Target, an Hpt domain-containing protein from a Pseudomonadota bacterium (possibly a single domain of it): MIFNETTHTQARIDFQRFDRMVPLDHEHLRVLKGLEKPGDLVSFLSDLIQTFTRESPLSVRALHDALQAHNSSAAKYAAHQLKGLASNMGAIKLAELSEAIEIEIEDGRLPDPLNTKTVLERYRSEAIDLLVRDWKA

Starting nanobody (VHH): QVQLQESGGGLVQPGGSLRLSCAASGSISSGMLLGWYRQAPGKQRELVAAIFENGLAYYADSVKGRFTISRDNAKNTVYLQMNSLKPEDTAVYYCTALNLRLREEYWGQGTQVTVSS

Predicted complex (target, then binder):
Amino acid sequence: MIFNETTHTQARIDFQRFDRMVPLDHEHLRVLKGLEKPGDLVSFLSDLIQTFTRESPLSVRALHDALQAHNSSAAKYAAHQLKGLASNMGAIKLAELSEAIEIEIEDGRLPDPLNTKTVLERYRSEAIDLLVRDWKA
Amino acid sequence: QVQLQESGGGLVQPGGSLRLSCAASGSISSGMLLGWYRQAPGKQRELVAAIFENGLAYYADSVKGRFTISRDNAKNTVYLQMNSLKPEDTAVYYCTALNLRLREEYWGQGTQVTVSS
Repeated sequence: MIFNETTHTQARIDFQRFDRMVPLDHEHLRVLKGLEKPGDLVSFLSDLIQTFTRESPLSVRALHDALQAHNSSAAKYAAHQLKGLASNMGAIKLAELSEAIEIEIEDGRLPDPLNTKTVLERYRSEAIDLLVRDWKA
Repeated sequence: QVQLQESGGGLVQPGGSLRLSCAASGSISSGMLLGWYRQAPGKQRELVAAIFENGLAYYADSVKGRFTISRDNAKNTVYLQMNSLKPEDTAVYYCTALNLRLREEYWGQGTQVTVSS
């Protein structure tokens, strides 16, 4: 089924540009870890990683569902939320892809729902694996 | 460059509420991570709550559901609403501001919260 509209074109996101990016901003994470003073009872960074792990898949699912429904407003909101979660953790590859998706939606271009979900989940999983391996106490 | 001053501490009965405020002198940019730490007598300092530039808030498990952090950028102020207070919440509470880009960390002088019958 082909939509008859002049305001929606296929999104043009260069995934190769993002694939070459490092997944994490280590300077950002070092600053966050610096909030943990020696002897802190609760690891701040570990709790942030847990929050990111729990909440980021919800935003990816919401974005996918909104794109499936051709709901530009909901898709923009979900991309913005994912950008915020990723930025807070220094997951810069995921954050920049999420921003690029938000910008394309603002410009009237909806990316493919399945391809977008696949790439976002890959970058999300990569970030979580590295956060848990290298930054979680 | 940034100085933080806490207020709102005091003595309260168990089950009571207090609202801590932290006023900044100087510019608190919207890019700063704001937070509250506490240190009880004989215990190590712990993070209580933090709030990111986009308004996303983090809470320690021990205060989740009872405490709320918020920020008012127009007033250069961060708040900690503390409800359902318990004796184990007794501590000195410190406001913090962190400029993540410049790696600058600011701490207030602390305000005492005592929860006692």

The site is mostly helical, with hydrophobic target residues Val31, Leu32, Leu35, Phe44 and Leu48 among polar ones such as Glu27, His28, Asp47 and Asn88. At the start, the binder's CDR3 loop covers target Val31, Leu32 and Leu35, while CDR2 meets target Leu48, Leu85 and Asn88. CDR1, CDR2 and the framework all touch target Phe44. Numbering is sequential along each chain, without an antibody scheme.

All structures are computed, and the effects on binding are estimates drawn from them that no experiment has tested.

## Mutant 1

Q: What happens when the binder takes Phe52 to Tyr in CDR2, with Leu98 to His and Arg103 to Gln in CDR3?

A: It ranks worse than the starting design. Originally, Phe52 rests on target Leu48 and Asn88, Leu98 meets target Leu35, and Arg103 forms a salt bridge with target Glu27. Added polarity or the lost charge could be responsible, but the mutant has no reliable pose to examine.

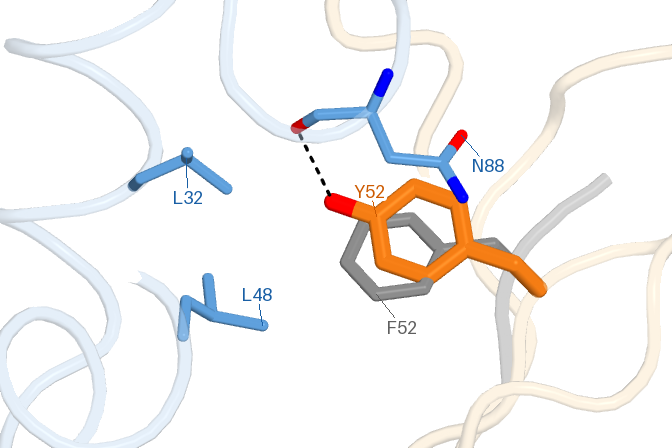
Binder Phe52 to Tyr beside target Leu32, Leu48 and Asn88, with the old side chain gray, the new one orange and target residues blue. Here and below, any dashes link polar atoms that lie close in one sampled model; the description keeps to bonds found in a majority of the models.

## Mutant 2

Q: How does Gly31 to Asn in the binder's CDR1 fare?

A: It ranks about level with the starting design, which is retained. Neither Gly nor Asn makes a lasting contact with the target, which probably explains the indifference.

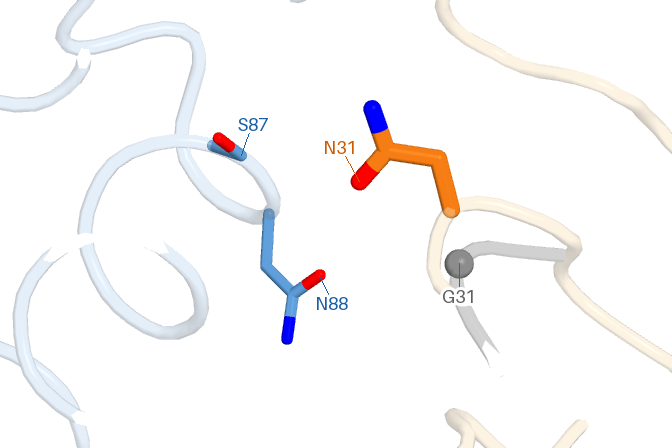
Binder Gly31 to Asn with target Ser87 and Asn88, the old binder overlaid on the new pose.

## Mutant 3

Q: What follows from Phe52 to Leu and Tyr58 to Val, both in the binder's CDR2?

A: The pair underperforms the starting design in silico. Both original rings lie against target Leu48, and smaller aliphatic side chains may cover it less well. The mutant cannot be placed with confidence, so its contacts are unknown.

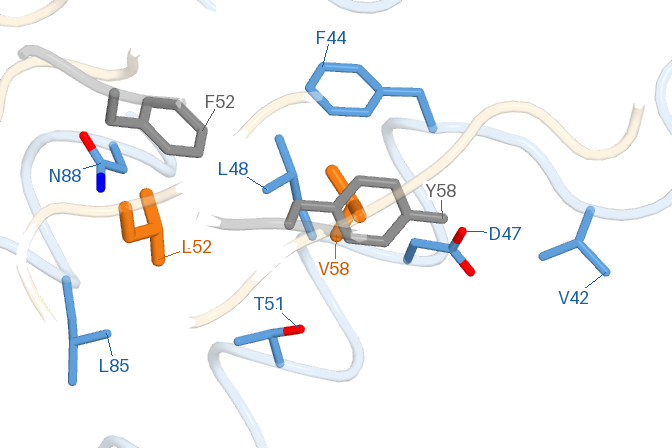
Binder Tyr58 to Val and Phe52 to Leu among target Phe44, Leu48 and Asn88.

## Mutant 4

Q: How does the binder respond to Leu33 to His in CDR1 and Leu100 to Ser in CDR3?

A: It ranks worse than the starting design. Leu33 originally touches target Phe44, and Leu100 touches target Val31 and Leu32. Polar replacements plausibly suit these oily partners less, though no dependable pose emerges to show it.

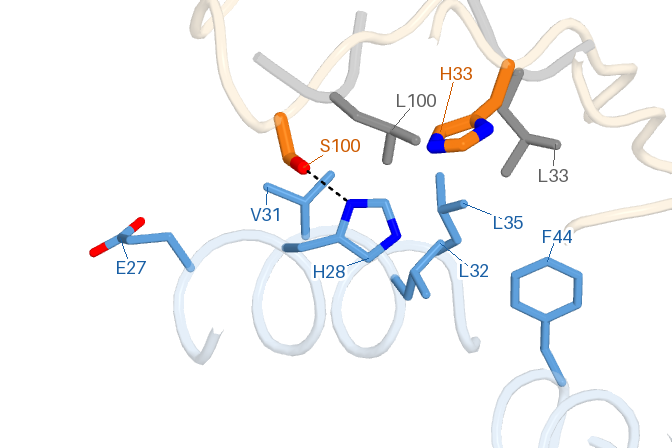
Binder Leu100 to Ser and Leu33 to His with target Val31, Leu32 and Phe44.

## Mutant 5

Q: What does binder Phe52 to His do on its own?

A: This substitution underperforms the starting design in silico. Histidine keeps a ring but is smaller and more polar, so it is probably a poorer partner for target Leu48. The new pose is too uncertain to interpret.

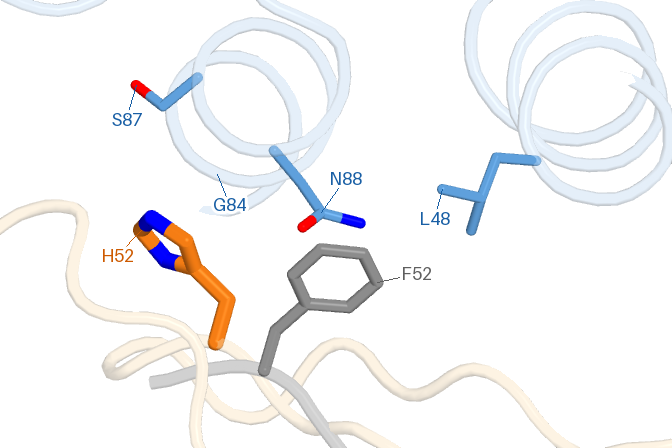
Binder Phe52 to His near target Leu48 and Asn88.

## Mutant 6

Q: Where does Tyr58 to Trp in CDR2 leave the binder?

A: It ranks far better and becomes the best design so far. Tyr58 lay against target Leu48, whereas Trp58 rests on target Phe44 and Asp47 and hydrogen bonds to Asp47. An indole offers a broad nonpolar face and an NH donor, which seems to suit this aromatic and acidic patch.

The pose also shifts. Binder Asn54 gains a hydrogen bond to target Asn88 and binder Leu100 reaches target His28, while binder Leu33 and Ala50 leave target Phe44. Binder Arg45 no longer sits near the like charge of target Lys37, which may also help.

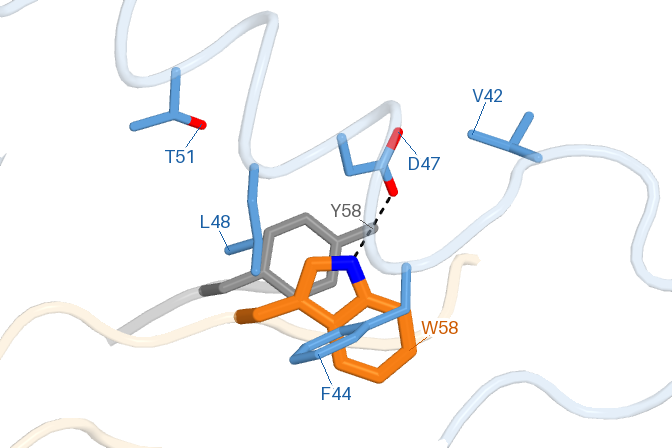
Binder Tyr58 to Trp with target Phe44, Asp47 and Leu48.

## Mutant 7

Q: With Trp58 carried forward, what comes of Leu56 to Lys in the binder's CDR2?

A: The mutant ranks far worse than the best design so far. Leu56's packing against target Thr51 gives way to a salt bridge with target Glu55. That ion pair may not repay the lost packing and the cost of drawing a flexible, charged side chain out of water.

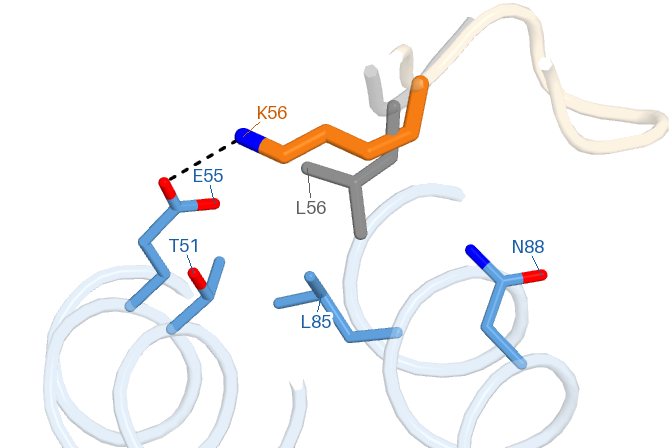
Binder Leu56 to Lys beside target Thr51 and Glu55.

## Mutant 8

Q: What is the effect of binder Asn54 to Asp in CDR2, plus Arg101 to Ile and Arg103 to Tyr in CDR3?

A: Together they outperform the best design so far in silico, and all three are kept. Asp54 preserves the hydrogen bond to target Asn88, and position 101 has no stable contact either way. Tyr103 gives up the salt bridge to target Glu27 but lies across target Glu27, His28 and Val31, while binder Leu100 loses target Val31 and Leu32. The ring's broad packing may help, but the credit cannot be assigned to any one substitution.

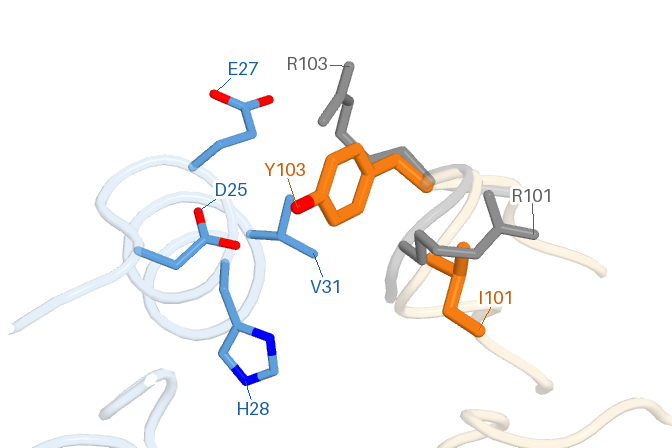
Binder Arg103 to Tyr and Arg101 to Ile with target Glu27, His28 and Val31.

## Mutant 9

Q: How does Glu105 to Ala in the binder's CDR3 compare?

A: It ranks worse than the best design so far. Glu105 only grazes target Leu35, and Ala loses even that. Binder Leu100 regains target Val31 and Leu32, and binder Tyr103 hydrogen bonds to target Asp25, yet these gains apparently do not offset the shorter reach.

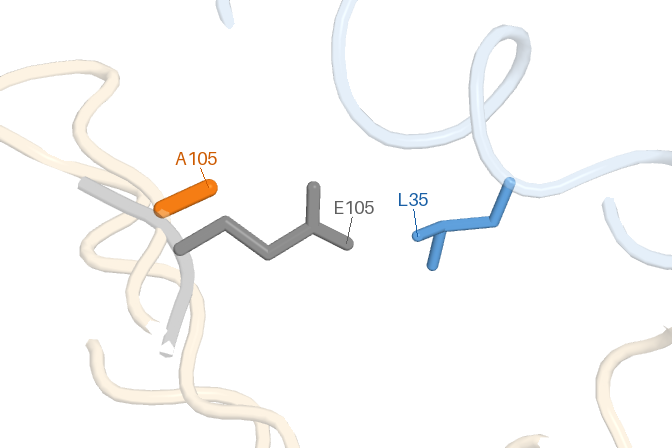
Binder Glu105 to Ala near target Leu35.

## Mutant 10

Q: What happens with binder Trp58 to Leu and Leu98 to Tyr?

A: In silico, the mutant underperforms the best design so far by a wide margin. Leu58 keeps target Phe44 but loses target Val42 and Asp47, including the hydrogen bond that its side chain cannot make. Tyr98 holds target Val31 but loses target Leu35. Either substitution could be costly, despite a new contact between binder Asp61 and target Val42.

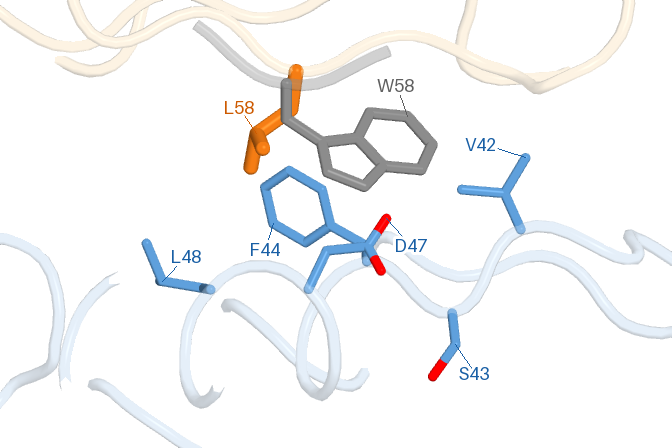
Binder Trp58 to Leu with target Val42, Phe44 and Asp47.

## Mutant 11

Q: How does binder Leu100 to Ser fare alone?

A: Against the best design so far, it ranks worse. Leu100 sits against target His28, which the small, polar serine only brushes. Reduced nonpolar coverage is a likely cause.

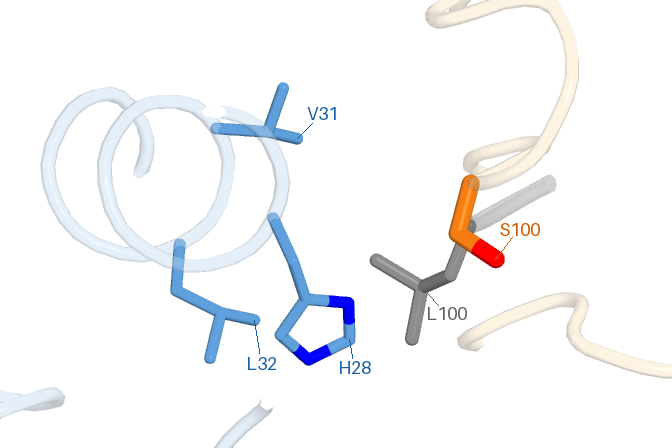
Binder Leu100 to Ser beside target His28, Val31 and Leu32.

## Mutant 12

Q: What does Phe52 to Ile do to the binder?

A: The result ranks far worse than the best design so far. Phe52 nestles among target Leu32, Leu48 and Asn88, while the mutant yields no trustworthy pose. Isoleucine is also hydrophobic, so the size and flat shape of the phenyl ring seem to matter too.

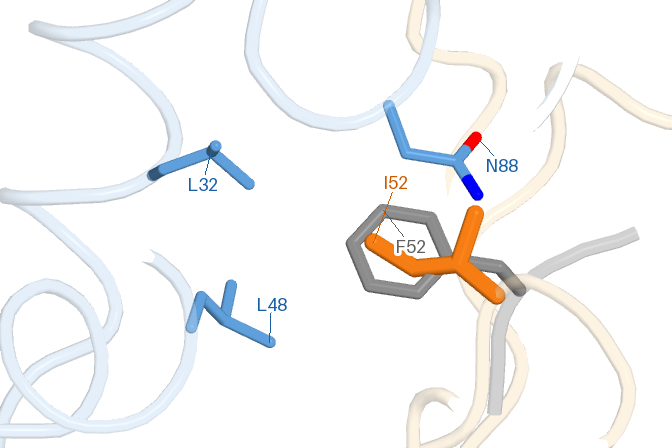
Binder Phe52 to Ile among target Leu32, Leu48 and Asn88.

## Mutant 13

Q: Where does binder Leu100 to Ala rank?

A: It ranks far worse than the best design so far. Ala100 still touches target His28, and binder Leu33 regains target Phe44. Leucine's bulk may matter, but the contacts do not explain so large a drop.

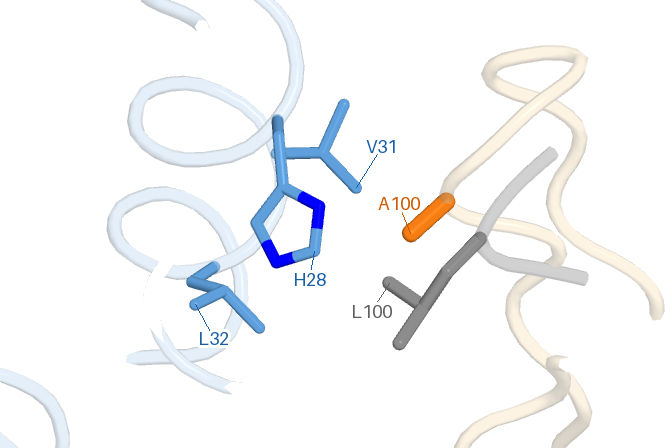
Binder Leu100 to Ala with target His28, Val31 and Leu32.

## Mutant 14

Q: What follows from binder Glu105 to Gly?

A: Glycine underperforms the best design so far in silico. The faint contact with target Leu35 disappears, although binder Leu33, Tyr37 and Leu100 gain packing against target Phe44, Leu35 and Val31, respectively. As with alanine, lost reach may be the cause, and glycine could also loosen the loop.

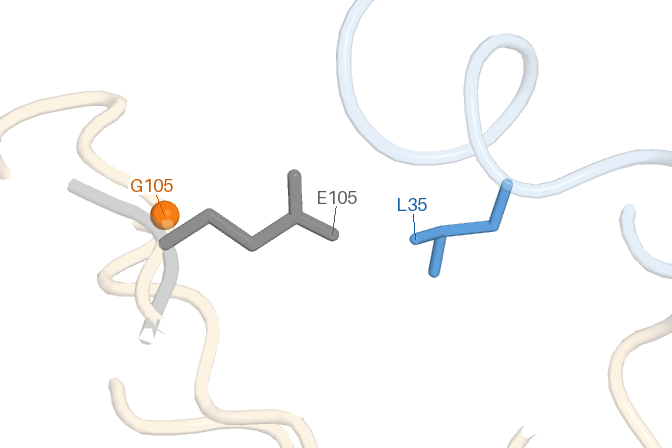
Binder Glu105 to Gly near target Leu35.

## Mutant 15

Q: What if two binder positions revert, Asp54 to Asn and Trp58 to Tyr?

A: The mutant ranks far worse than the best design so far. In a shifted pose, Asn54 loses the hydrogen bond to target Asn88. Tyr58 keeps target Phe44 but hydrogen bonds to target Asp40 instead of Asp47, and binder Leu98 leaves target Val31. Mutant 6 suggests that losing Trp matters, while the share of position 54 is unresolved.

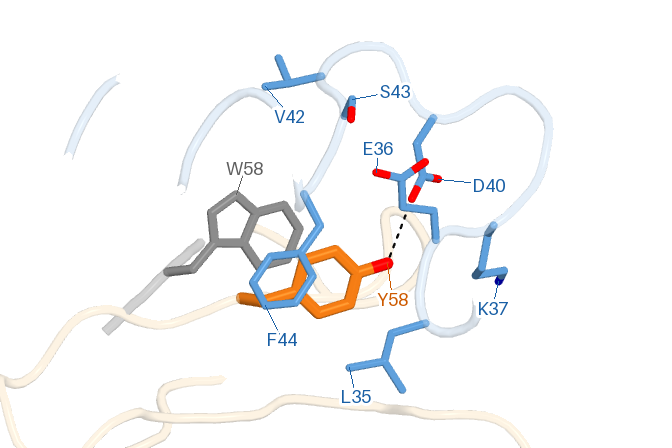
Binder Trp58 to Tyr with target Asp40, Val42 and Phe44.

## Mutant 16

Q: How do binder Phe52 to Tyr, Leu98 to Ile and Leu100 to Tyr fare together?

A: They heavily underperform the best design so far in silico. Tyr52 adds a hydrogen bond to the backbone of target Asn88 but loses target Leu32. Ile98 keeps target Leu35 without Val31, and Tyr100 stays on target His28. Binder Tyr103 also gains a hydrogen bond to target Asp25. A poorer nonpolar fit may outweigh the new bonds, though no single substitution can be blamed.

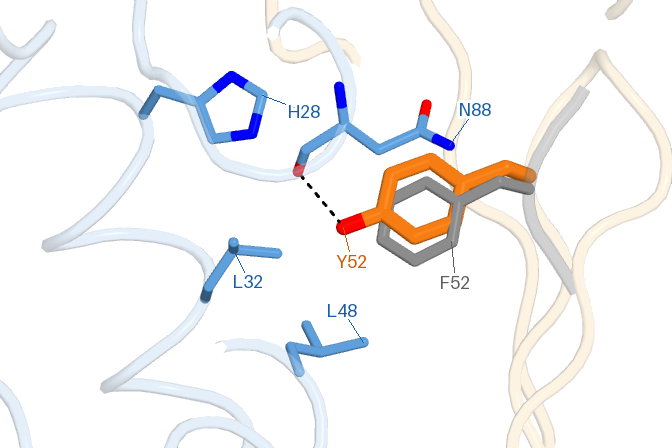
Binder Phe52 to Tyr with target His28, Leu32, Leu48 and Asn88.

## Mutant 17

Q: What comes of Asn99 to Asp and Glu105 to Leu in the binder's CDR3?

A: This pair ranks better than the best design so far and is carried forward. Position 99 has no persistent target contact before or after. Leu105 settles against target Leu35, which Glu only skimmed, and binder Tyr103 gains a hydrogen bond to target Asp25. That bond also appears in mutants that rank worse, so the leucine pairing is the likelier explanation, although Asp99 may contribute.

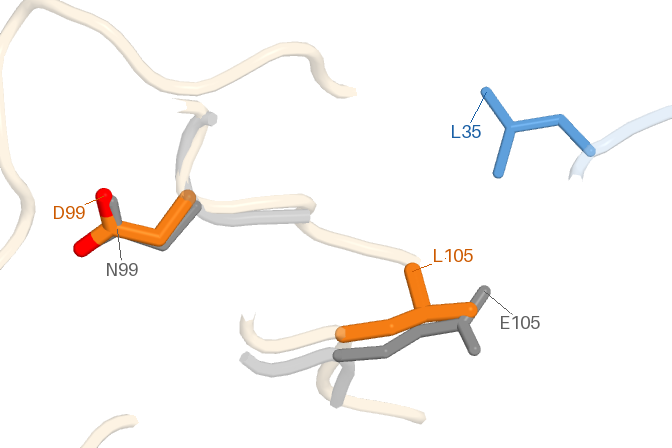
Binder Glu105 to Leu and Asn99 to Asp with target Leu35.

## Mutant 18

Q: What is the effect of binder Leu56 to Asn, Trp58 to Phe and Leu100 to Gln?

A: The combination ranks far worse than the best design so far. Beforehand, Leu56 lightly touches target Thr51 and Asn88, Trp58 engages target Phe44 and Asp47, and Leu100 meets target His28. Phe lacks the indole's donor and both leucines turn polar, but without a credible pose these remain only possible causes.

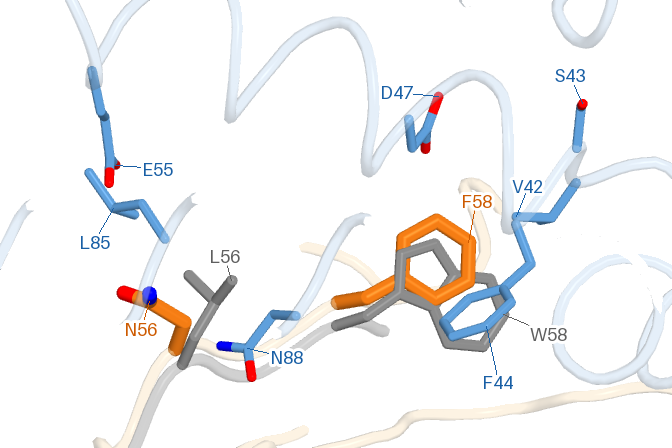
Binder Trp58 to Phe and Leu56 to Asn with target Phe44, Asp47 and Asn88.

## The resulting design

The overall best is mutant 17, which ranks far better than the start and has a confidently predicted interface. It carries Asn54 to Asp, Tyr58 to Trp, Asn99 to Asp, Arg101 to Ile, Arg103 to Tyr and Glu105 to Leu.

Final nanobody: QVQLQESGGGLVQPGGSLRLSCAASGSISSGMLLGWYRQAPGKQRELVAAIFEDGLAWYADSVKGRFTISRDNAKNTVYLQMNSLKPEDTAVYYCTALDLILYELYWGQGTQVTVSS

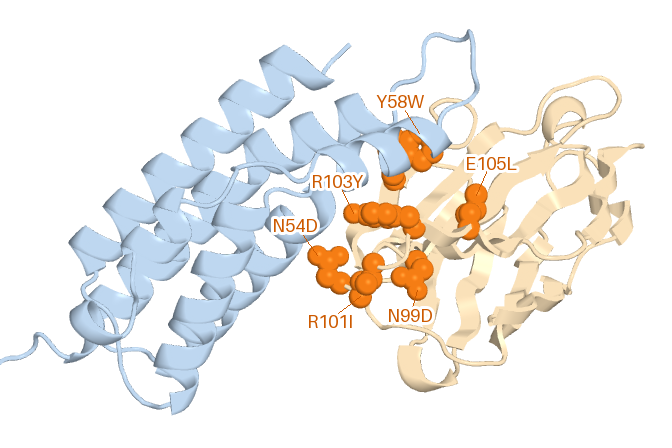
The whole final complex, with the target pale blue, the binder pale orange and side chains that differ from the start as orange spheres.

## What this target wants

In CDR2, the predictions favor Trp at binder position 58, covering target Phe44 and hydrogen bonding to Asp47. This is the only gain traced to a single substitution. They also favor Phe at 52 against target Leu48 and Asn88, and Leu over Lys at 56. Asp at 54 fits as a hydrogen-bond partner for target Asn88.

In CDR3, they favor substantial nonpolar or aromatic side chains: Leu at 98 and 105 around target Leu35, Leu at 100 on target His28, and Tyr at 103 across target Glu27, His28 and Val31. Support for binder Asp54, Leu98, Tyr103 and Leu105 comes only from combined substitutions.

The predictions argue against replacing binder Phe52 or Trp58 and against small side chains at 100 or 105. On this surface, they generally favor close packing over an added salt bridge or hydrogen bond gained at its expense.